# Mutating a minibinder against a Knr4/Smi1-like protein

The target is a Knr4/Smi1-like domain-containing protein from *Adhaeretor mobilis*.

Target sequence: MGLMGLKSTHVSKSAVYPSIPTQYKVFVNERGLFEGFTSGRPGYIRLWALENIMEFNADLSVDELAPGYIAFAGNGAGEVAAFDGTGAVFMLPMIGMEAQYADPIASSFSELAGRFKYSRRPSVVMRVWRQFKFLFHPLRK

Starting binder: MKKLKSYKIINDYDEPFEIEYAPNYSAEVVEKFIERHKDPEKTDSEYRVKLNGIEIIFVFEDD

Predicted structure:
Amino acid sequence: MGLMGLKSTHVSKSAVYPSIPTQYKVFVNERGLFEGFTSGRPGYIRLWALENIMEFNADLSVDELAPGYIAFAGNGAGEVAAFDGTGAVFMLPMIGMEAQYADPIASSFSELAGRFKYSRRPSVVMRVWRQFKFLFHPLRK
Amino acid sequence: MKKLKSYKIINDYDEPFEIEYAPNYSAEVVEKFIERHKDPEKTDSEYRVKLNGIEIIFVFEDD
């Protein structure tokens, strides 16, 4: 019973993520998953269901590549939005992801969600994607 | 050595995107990303990565 085989030698806890803010959990449970345009950054966003967040972070290797972040949404263009340990929101590139490339976009989920454009009438203008984002160089060299 | 010519992003979102190659990506960064996520069935000439509702297609120049 309960022998030495209980303990993993890999103590560094590769699955350590910041907590998902209560603001996000409440929003998703009450308002549902948002996908659409935003006023200002990120421009477009698709929120992830709570039950998918851990799998998606594992698929992206976020805990390895950008420790201290937990991704929760994508912009459909090769970037993900992520919370840090304070609940502030950053964009991270999928290609060449590193914590040093996290780009702050909002101080909290509530601030970000204030940018969501809930369309009652689809806007044709919002379908024109004229801005291409250049991803940051992942290495100083 | 092969040089990245372009890449394209296809998503299952409502609005498709086209992303031009950013001059700051090194071949090493792109190769690591492809190796981490590539489908083992892919040939060397078809570099596709599918991840979280996004497919990224990389095109390299010939030597």

Every structure and outcome here comes from computational prediction, not from an assay.

## N11Y and R36K

N11Y with R36K scores far below the starting design, which remains our reference. In the reference, binder Asn11 hydrogen-bonds to the backbone of target Gly76, while binder Arg36 hydrogen-bonds to the target's Ser61, forms a salt bridge with Glu64 and rests against Leu65. Tyrosine may be too bulky, and lysine may not reproduce arginine's bonding, but the variant cannot be placed reliably enough to tell.

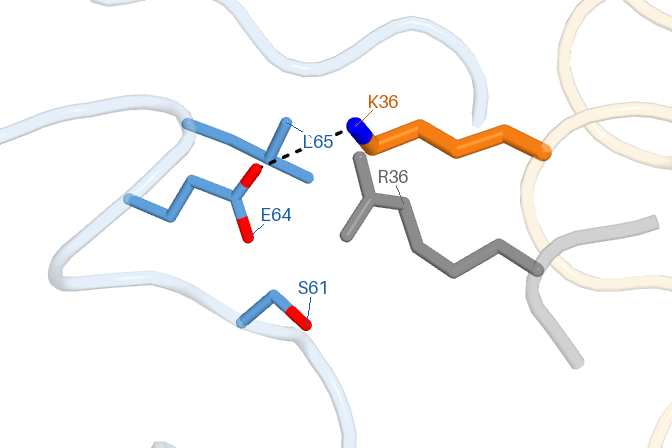
R36K, with the old side chain in gray, the new one in orange, and target Ser61, Glu64 and Leu65 in blue. Dashes in these pictures mark polar contacts in a single prediction; only those that persist from model to model count as bonds in the text.

## I9P and R36D

Combining I9P and R36D is predicted to weaken binding sharply. Binder Ile9 normally lies in a strand against target Ala77, and proline tends to disrupt strands. Aspartate at binder position 36 would bring a negative charge toward target Glu64. Either could explain why no dependable complex emerges.

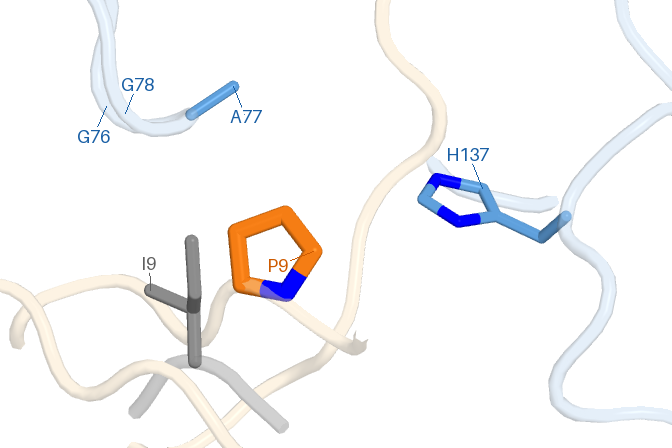
I9P beside target Gly76, Ala77, Gly78 and His137.

## I9V and L51T

The variant carrying I9V and L51T scores below the reference. Binder Val9 still reaches target Ala77, but Thr51 only grazes the target's Asp59, Leu60 and Met94, where leucine sat snugly. Although binder Asn52 picks up target Leu60, the smaller, more polar residue at 51 seems the likelier cost.

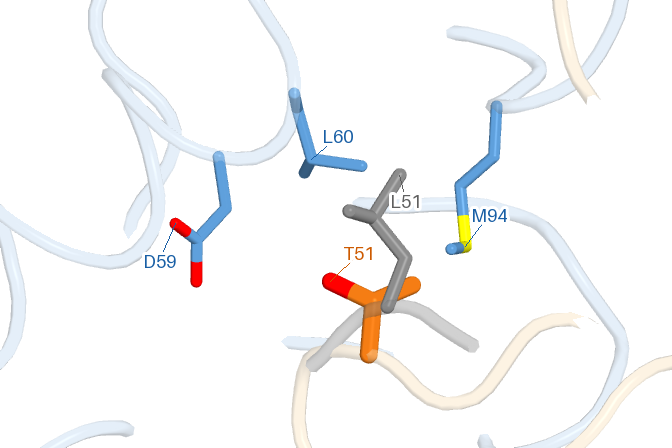
L51T with target Asp59, Leu60 and Met94.

## D12L and N24D

Together, D12L and N24D are predicted to weaken binding. Binder Asp12 holds target Arg46 through a salt bridge and a backbone hydrogen bond, whereas leucine makes no lasting contact. Nearby, binder Tyr13 loses target Gly74 and Asn75, and binder Glu15 loses target Phe37. Binder Asn24 hardly met the target to begin with, which points to the loop around position 12.

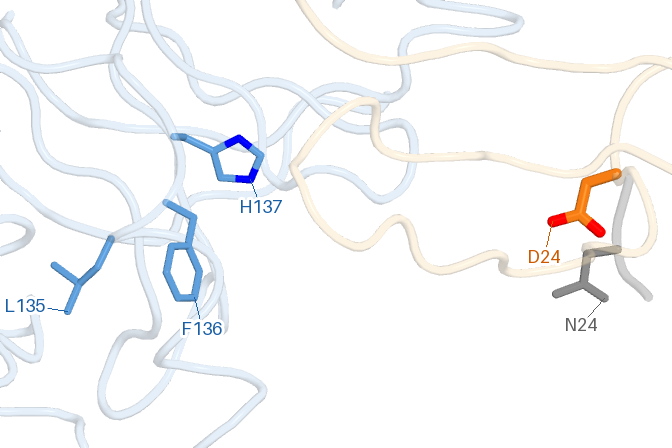
N24D near target Leu135, Phe136 and His137.

## I9F and D12E

With I9F and D12E, the design scores far below the reference. Phenylalanine could crowd target Ala77, and glutamate, though still negative, may be too long to pair well with target Arg46. Both ideas are tentative, because the variant's position on the target is uncertain.

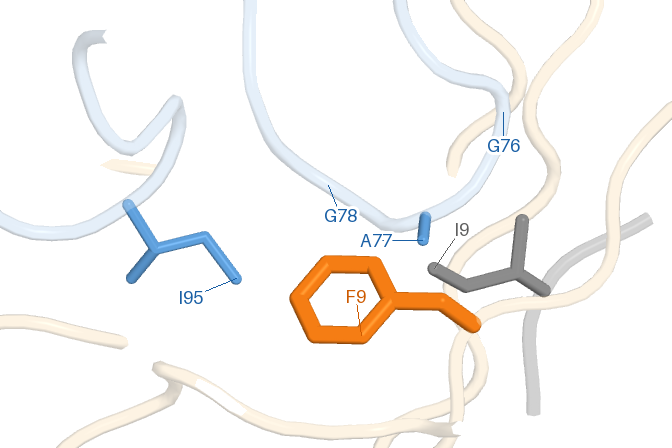
I9F among target Gly76, Ala77, Gly78 and Ile95.

## E15N and P16G

E15N plus P16G scores above the reference, and both mutations carry forward. Binder Glu15 lay against the target's Phe37 and Tyr44; Asn15 stays on Tyr44 and adds a backbone hydrogen bond to it. Neither residue at binder position 16 holds the target, but glycine may let the loop relax. Elsewhere, binder Arg36 settles against target Ser61, while binder Asp12 gives up its backbone bond to target Arg46 and binder Phe17 leaves target Gly76. The two mutations' contributions cannot be separated.

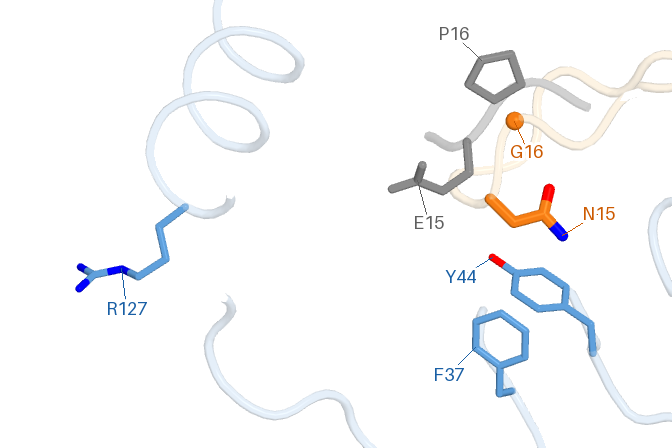
E15N and P16G with target Phe37, Tyr44 and Arg127.

## F33V and R36K

Adding F33V and R36K to the new reference is predicted to weaken binding greatly. Both sit in the binder's helix, where Phe33 covers target Met94 and Ile95, a hydrophobic surface that valine might leave exposed. No reliable complex is predicted, as with the earlier replacements of binder Arg36. That suggests the arginine matters, though each came with another mutation.

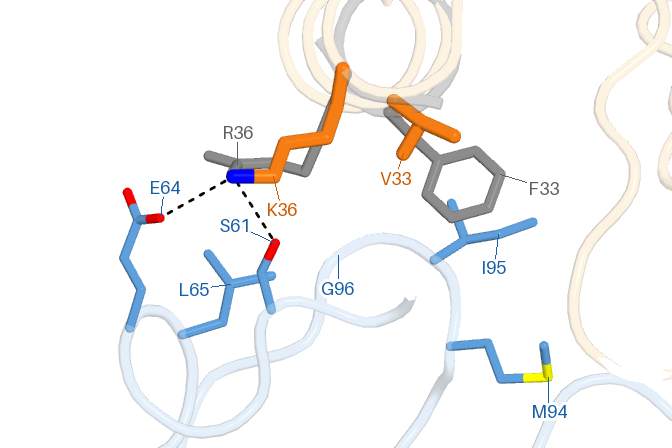
F33V and R36K with target Ser61, Glu64, Leu65, Met94, Ile95 and Gly96.

## D12A and N15Y

The D12A and N15Y variant scores far below the reference. Binder Ala12 cannot form the salt bridge to target Arg46. Binder Tyr15 spreads over the target's Phe37, Tyr44 and Pro122 but lacks the backbone hydrogen bond to Tyr44. The extra packing apparently cannot replace these polar links.

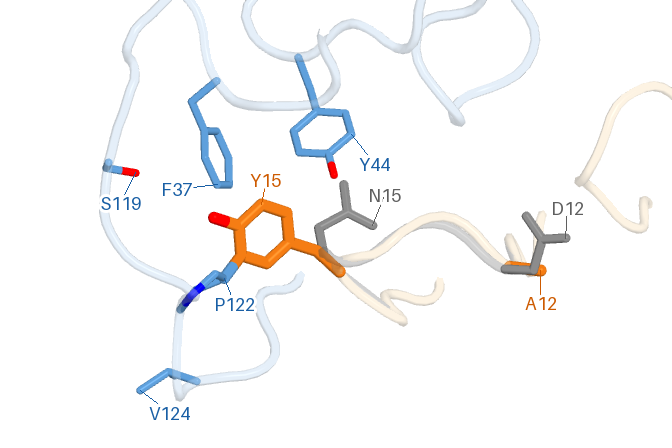
N15Y and D12A with target Phe37, Tyr44, Ser119, Pro122 and Val124, the old binder overlaid on the new pose.

## V30A and N52L

V30A and N52L are predicted to strengthen binding greatly, and this variant becomes the reference. Binder Asn52 touched only target Phe56; from the same loop, leucine reaches the target's Trp48, Phe56 and Leu60. Its neighbor Leu51 leaves target Asp59 and sits against Leu60. Binder position 30 has no lasting contact either way, so covering this hydrophobic patch is the likeliest explanation.

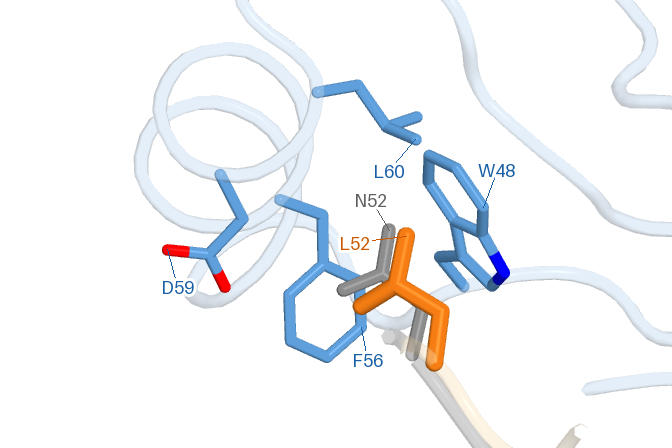
N52L with target Trp48, Phe56, Asp59 and Leu60.

## D14I and A22L

Pairing D14I with A22L scores below the new reference. Binder Asp14 sits close to target Glu35, another negative residue, and isoleucine removes that like-charge pairing while keeping the backbone hydrogen bond. Binder Leu22 gains contact with target Lys133 and Phe134. These changes look favorable, so the contacts do not explain the result.

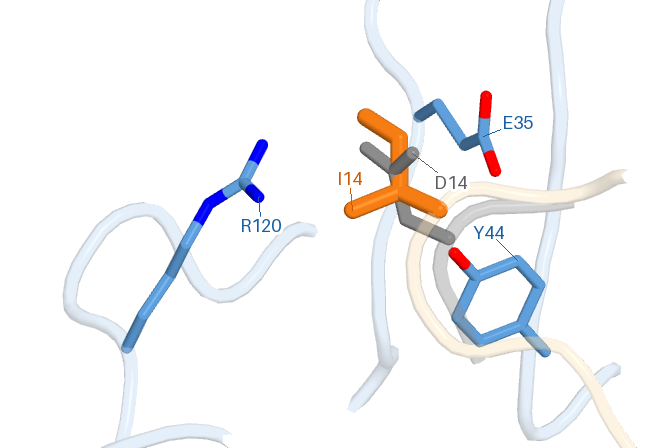
D14I with target Glu35, Tyr44 and Arg120, the old binder overlaid on the new pose.

## D14I and Y25I

D14I alongside Y25I is predicted to weaken binding substantially. Binder Ile25 still touches target Ile95, as the tyrosine did. The visible change is in the other mutated loop: binder Ile14 leaves target Glu35 for Tyr44, and binder Asn15 loses both its hydrogen bond and its packing there. This rearrangement may account for the drop, though either mutation could drive it.

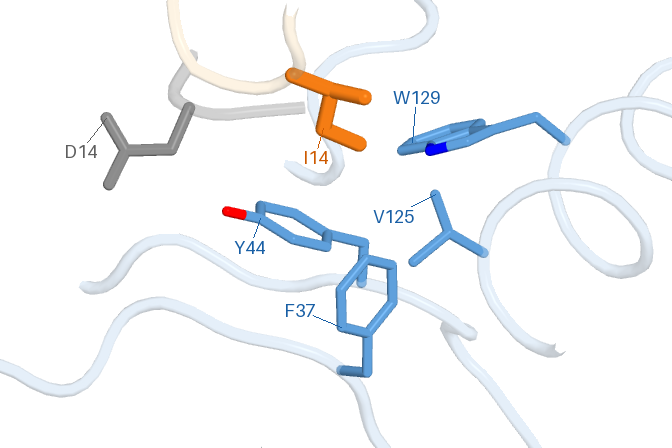
D14I with target Phe37, Tyr44, Val125 and Trp129, the old binder superimposed on the new pose.

## D14E and L52N

D14E with the reversion L52N scores far below the reference. Binder Glu14 meets target Glu35 just as aspartate did, while binder Asn52 retreats to target Phe56, abandoning Trp48 and Leu60. Since Ala30 is still present in the binder, this supports Leu52 as the source of the earlier gain, although D14E may add a cost of its own.

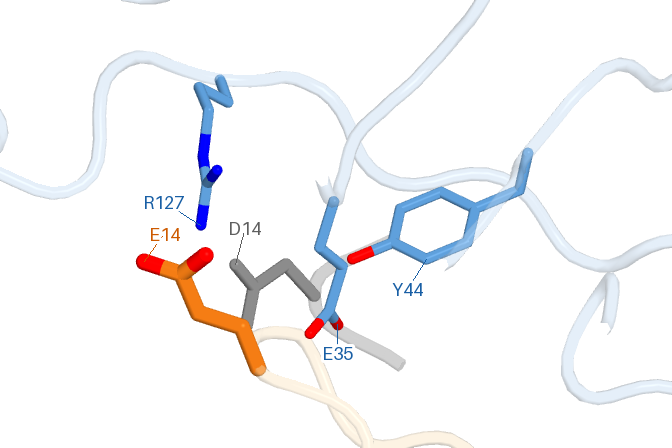
D14E beside target Glu35, Tyr44 and Arg127.

## D14I and I54L

Weaker binding is predicted for D14I with I54L. Binder Ile14 retains the backbone bond to target Glu35, and binder Leu54, in a strand, lies against target Gly76 and Met94 as isoleucine did. The contacts offer no clear cause.

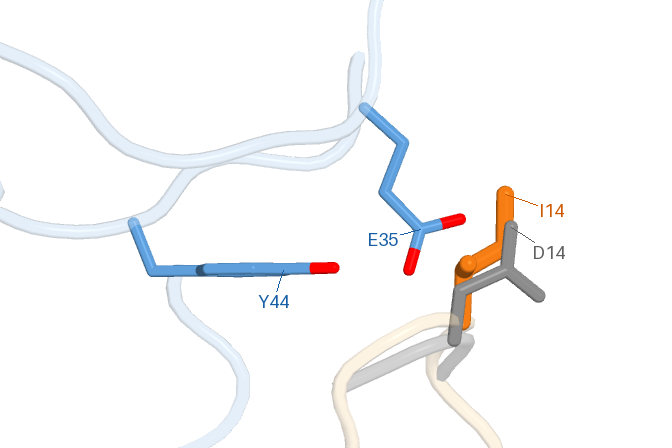
D14I with target Glu35 and Tyr44, the old binder laid over the new pose.

## D14I and P40A

The combination of D14I and P40A scores far below the reference. Binder Ile14 trades target Glu35 for Met126. The binder also loses Asn15's bond to target Tyr44, Tyr13's contact with target Gly74 and Tyr7's with target Ile95. Binder position 40 does not hold the target before or after, so any effect of removing that loop proline is probably indirect.

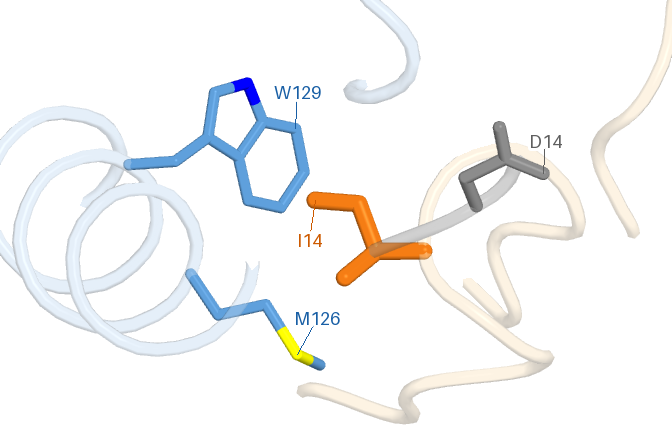
D14I with target Met126 and Trp129, the old binder overlaid on the new pose.

## D14I and S45N

D14I and S45N are predicted to weaken binding. Binder Ile14 keeps the backbone bond and packing with target Glu35, and binder loop position 45 stays out of the interface, leaving no obvious explanation. Still, every variant containing D14I scores lower, whatever its partner. Aspartate may favor a loop shape that isoleucine adopts less easily.

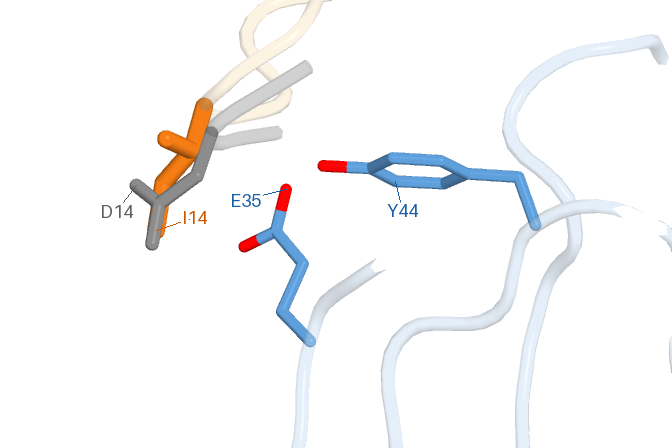
D14I next to target Glu35 and Tyr44.

## N15L and L51V

A variant with N15L and L51V scores far below the reference. Binder Leu15 preserves the backbone bond to target Tyr44 and adds contacts with the target's Phe37 and Val128. Binder Val51 keeps target Met94 but loses Leu60. As with threonine, a shorter, branched side chain may fit position 51 poorly, though N15L could share the blame.

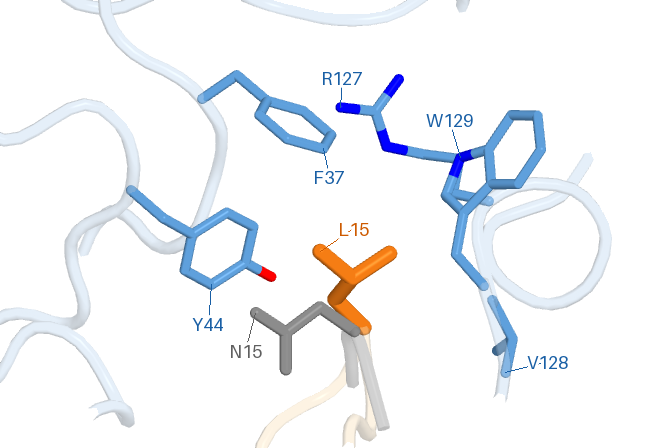
N15L with target Phe37, Tyr44, Arg127, Val128 and Trp129, the old binder superimposed on the new pose.

## The final design

The best design comes from the V30A and N52L variant, which also carries E15N and P16G. It scores far above the start, and its interface is predicted with confidence.

Final binder: MKKLKSYKIINDYDNGFEIEYAPNYSAEVAEKFIERHKDPEKTDSEYRVKLLGIEIIFVFEDD

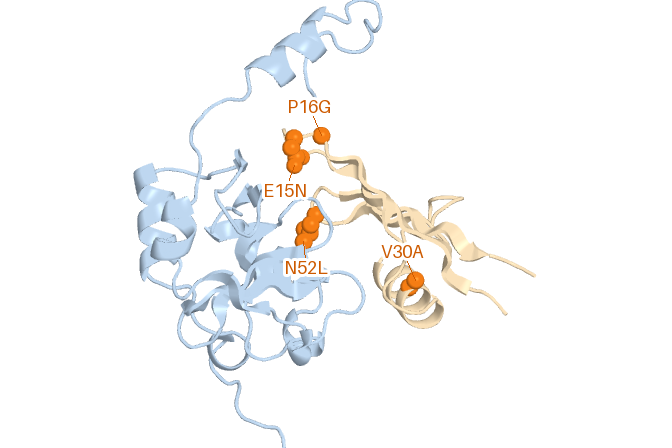
The final complex, with the target in pale blue, the binder in pale orange and the mutated side chains as orange spheres.

## What this target wants from a binder

The predictions favor hydrophobic coverage of two target patches. Trp48, Phe56 and Leu60 suit a leucine at binder position 52, with binder Leu51 bridging toward the second patch, Met94 and Ile95. That surface is covered by the binder's Tyr7, Tyr25, Val29, Phe33, Ile54, Ile56 and Phe58.

Around these patches, the predictions favor specific polar partners: binder Arg36 for target Ser61 and Glu64, binder Asp12 for target Arg46, and binder Asn11 and Tyr21 for the target backbone at Gly76 and Ala77. Binder Ile9 and Tyr13 lie against that same target loop. Binder Asp14 and Asn15, followed by Gly16, make backbone hydrogen bonds with target Glu35 and Tyr44.

Because mutations came in pairs, preferences at single positions are inferences. With that caveat, the predictions argue against shortening binder Leu51, returning position 52 to asparagine, replacing Arg36 or Asp12, or putting proline or phenylalanine at position 9. They also disfavor hydrophobic replacements at binder positions 14 and 15, even when these remove an apparent charge clash or touch more of the target.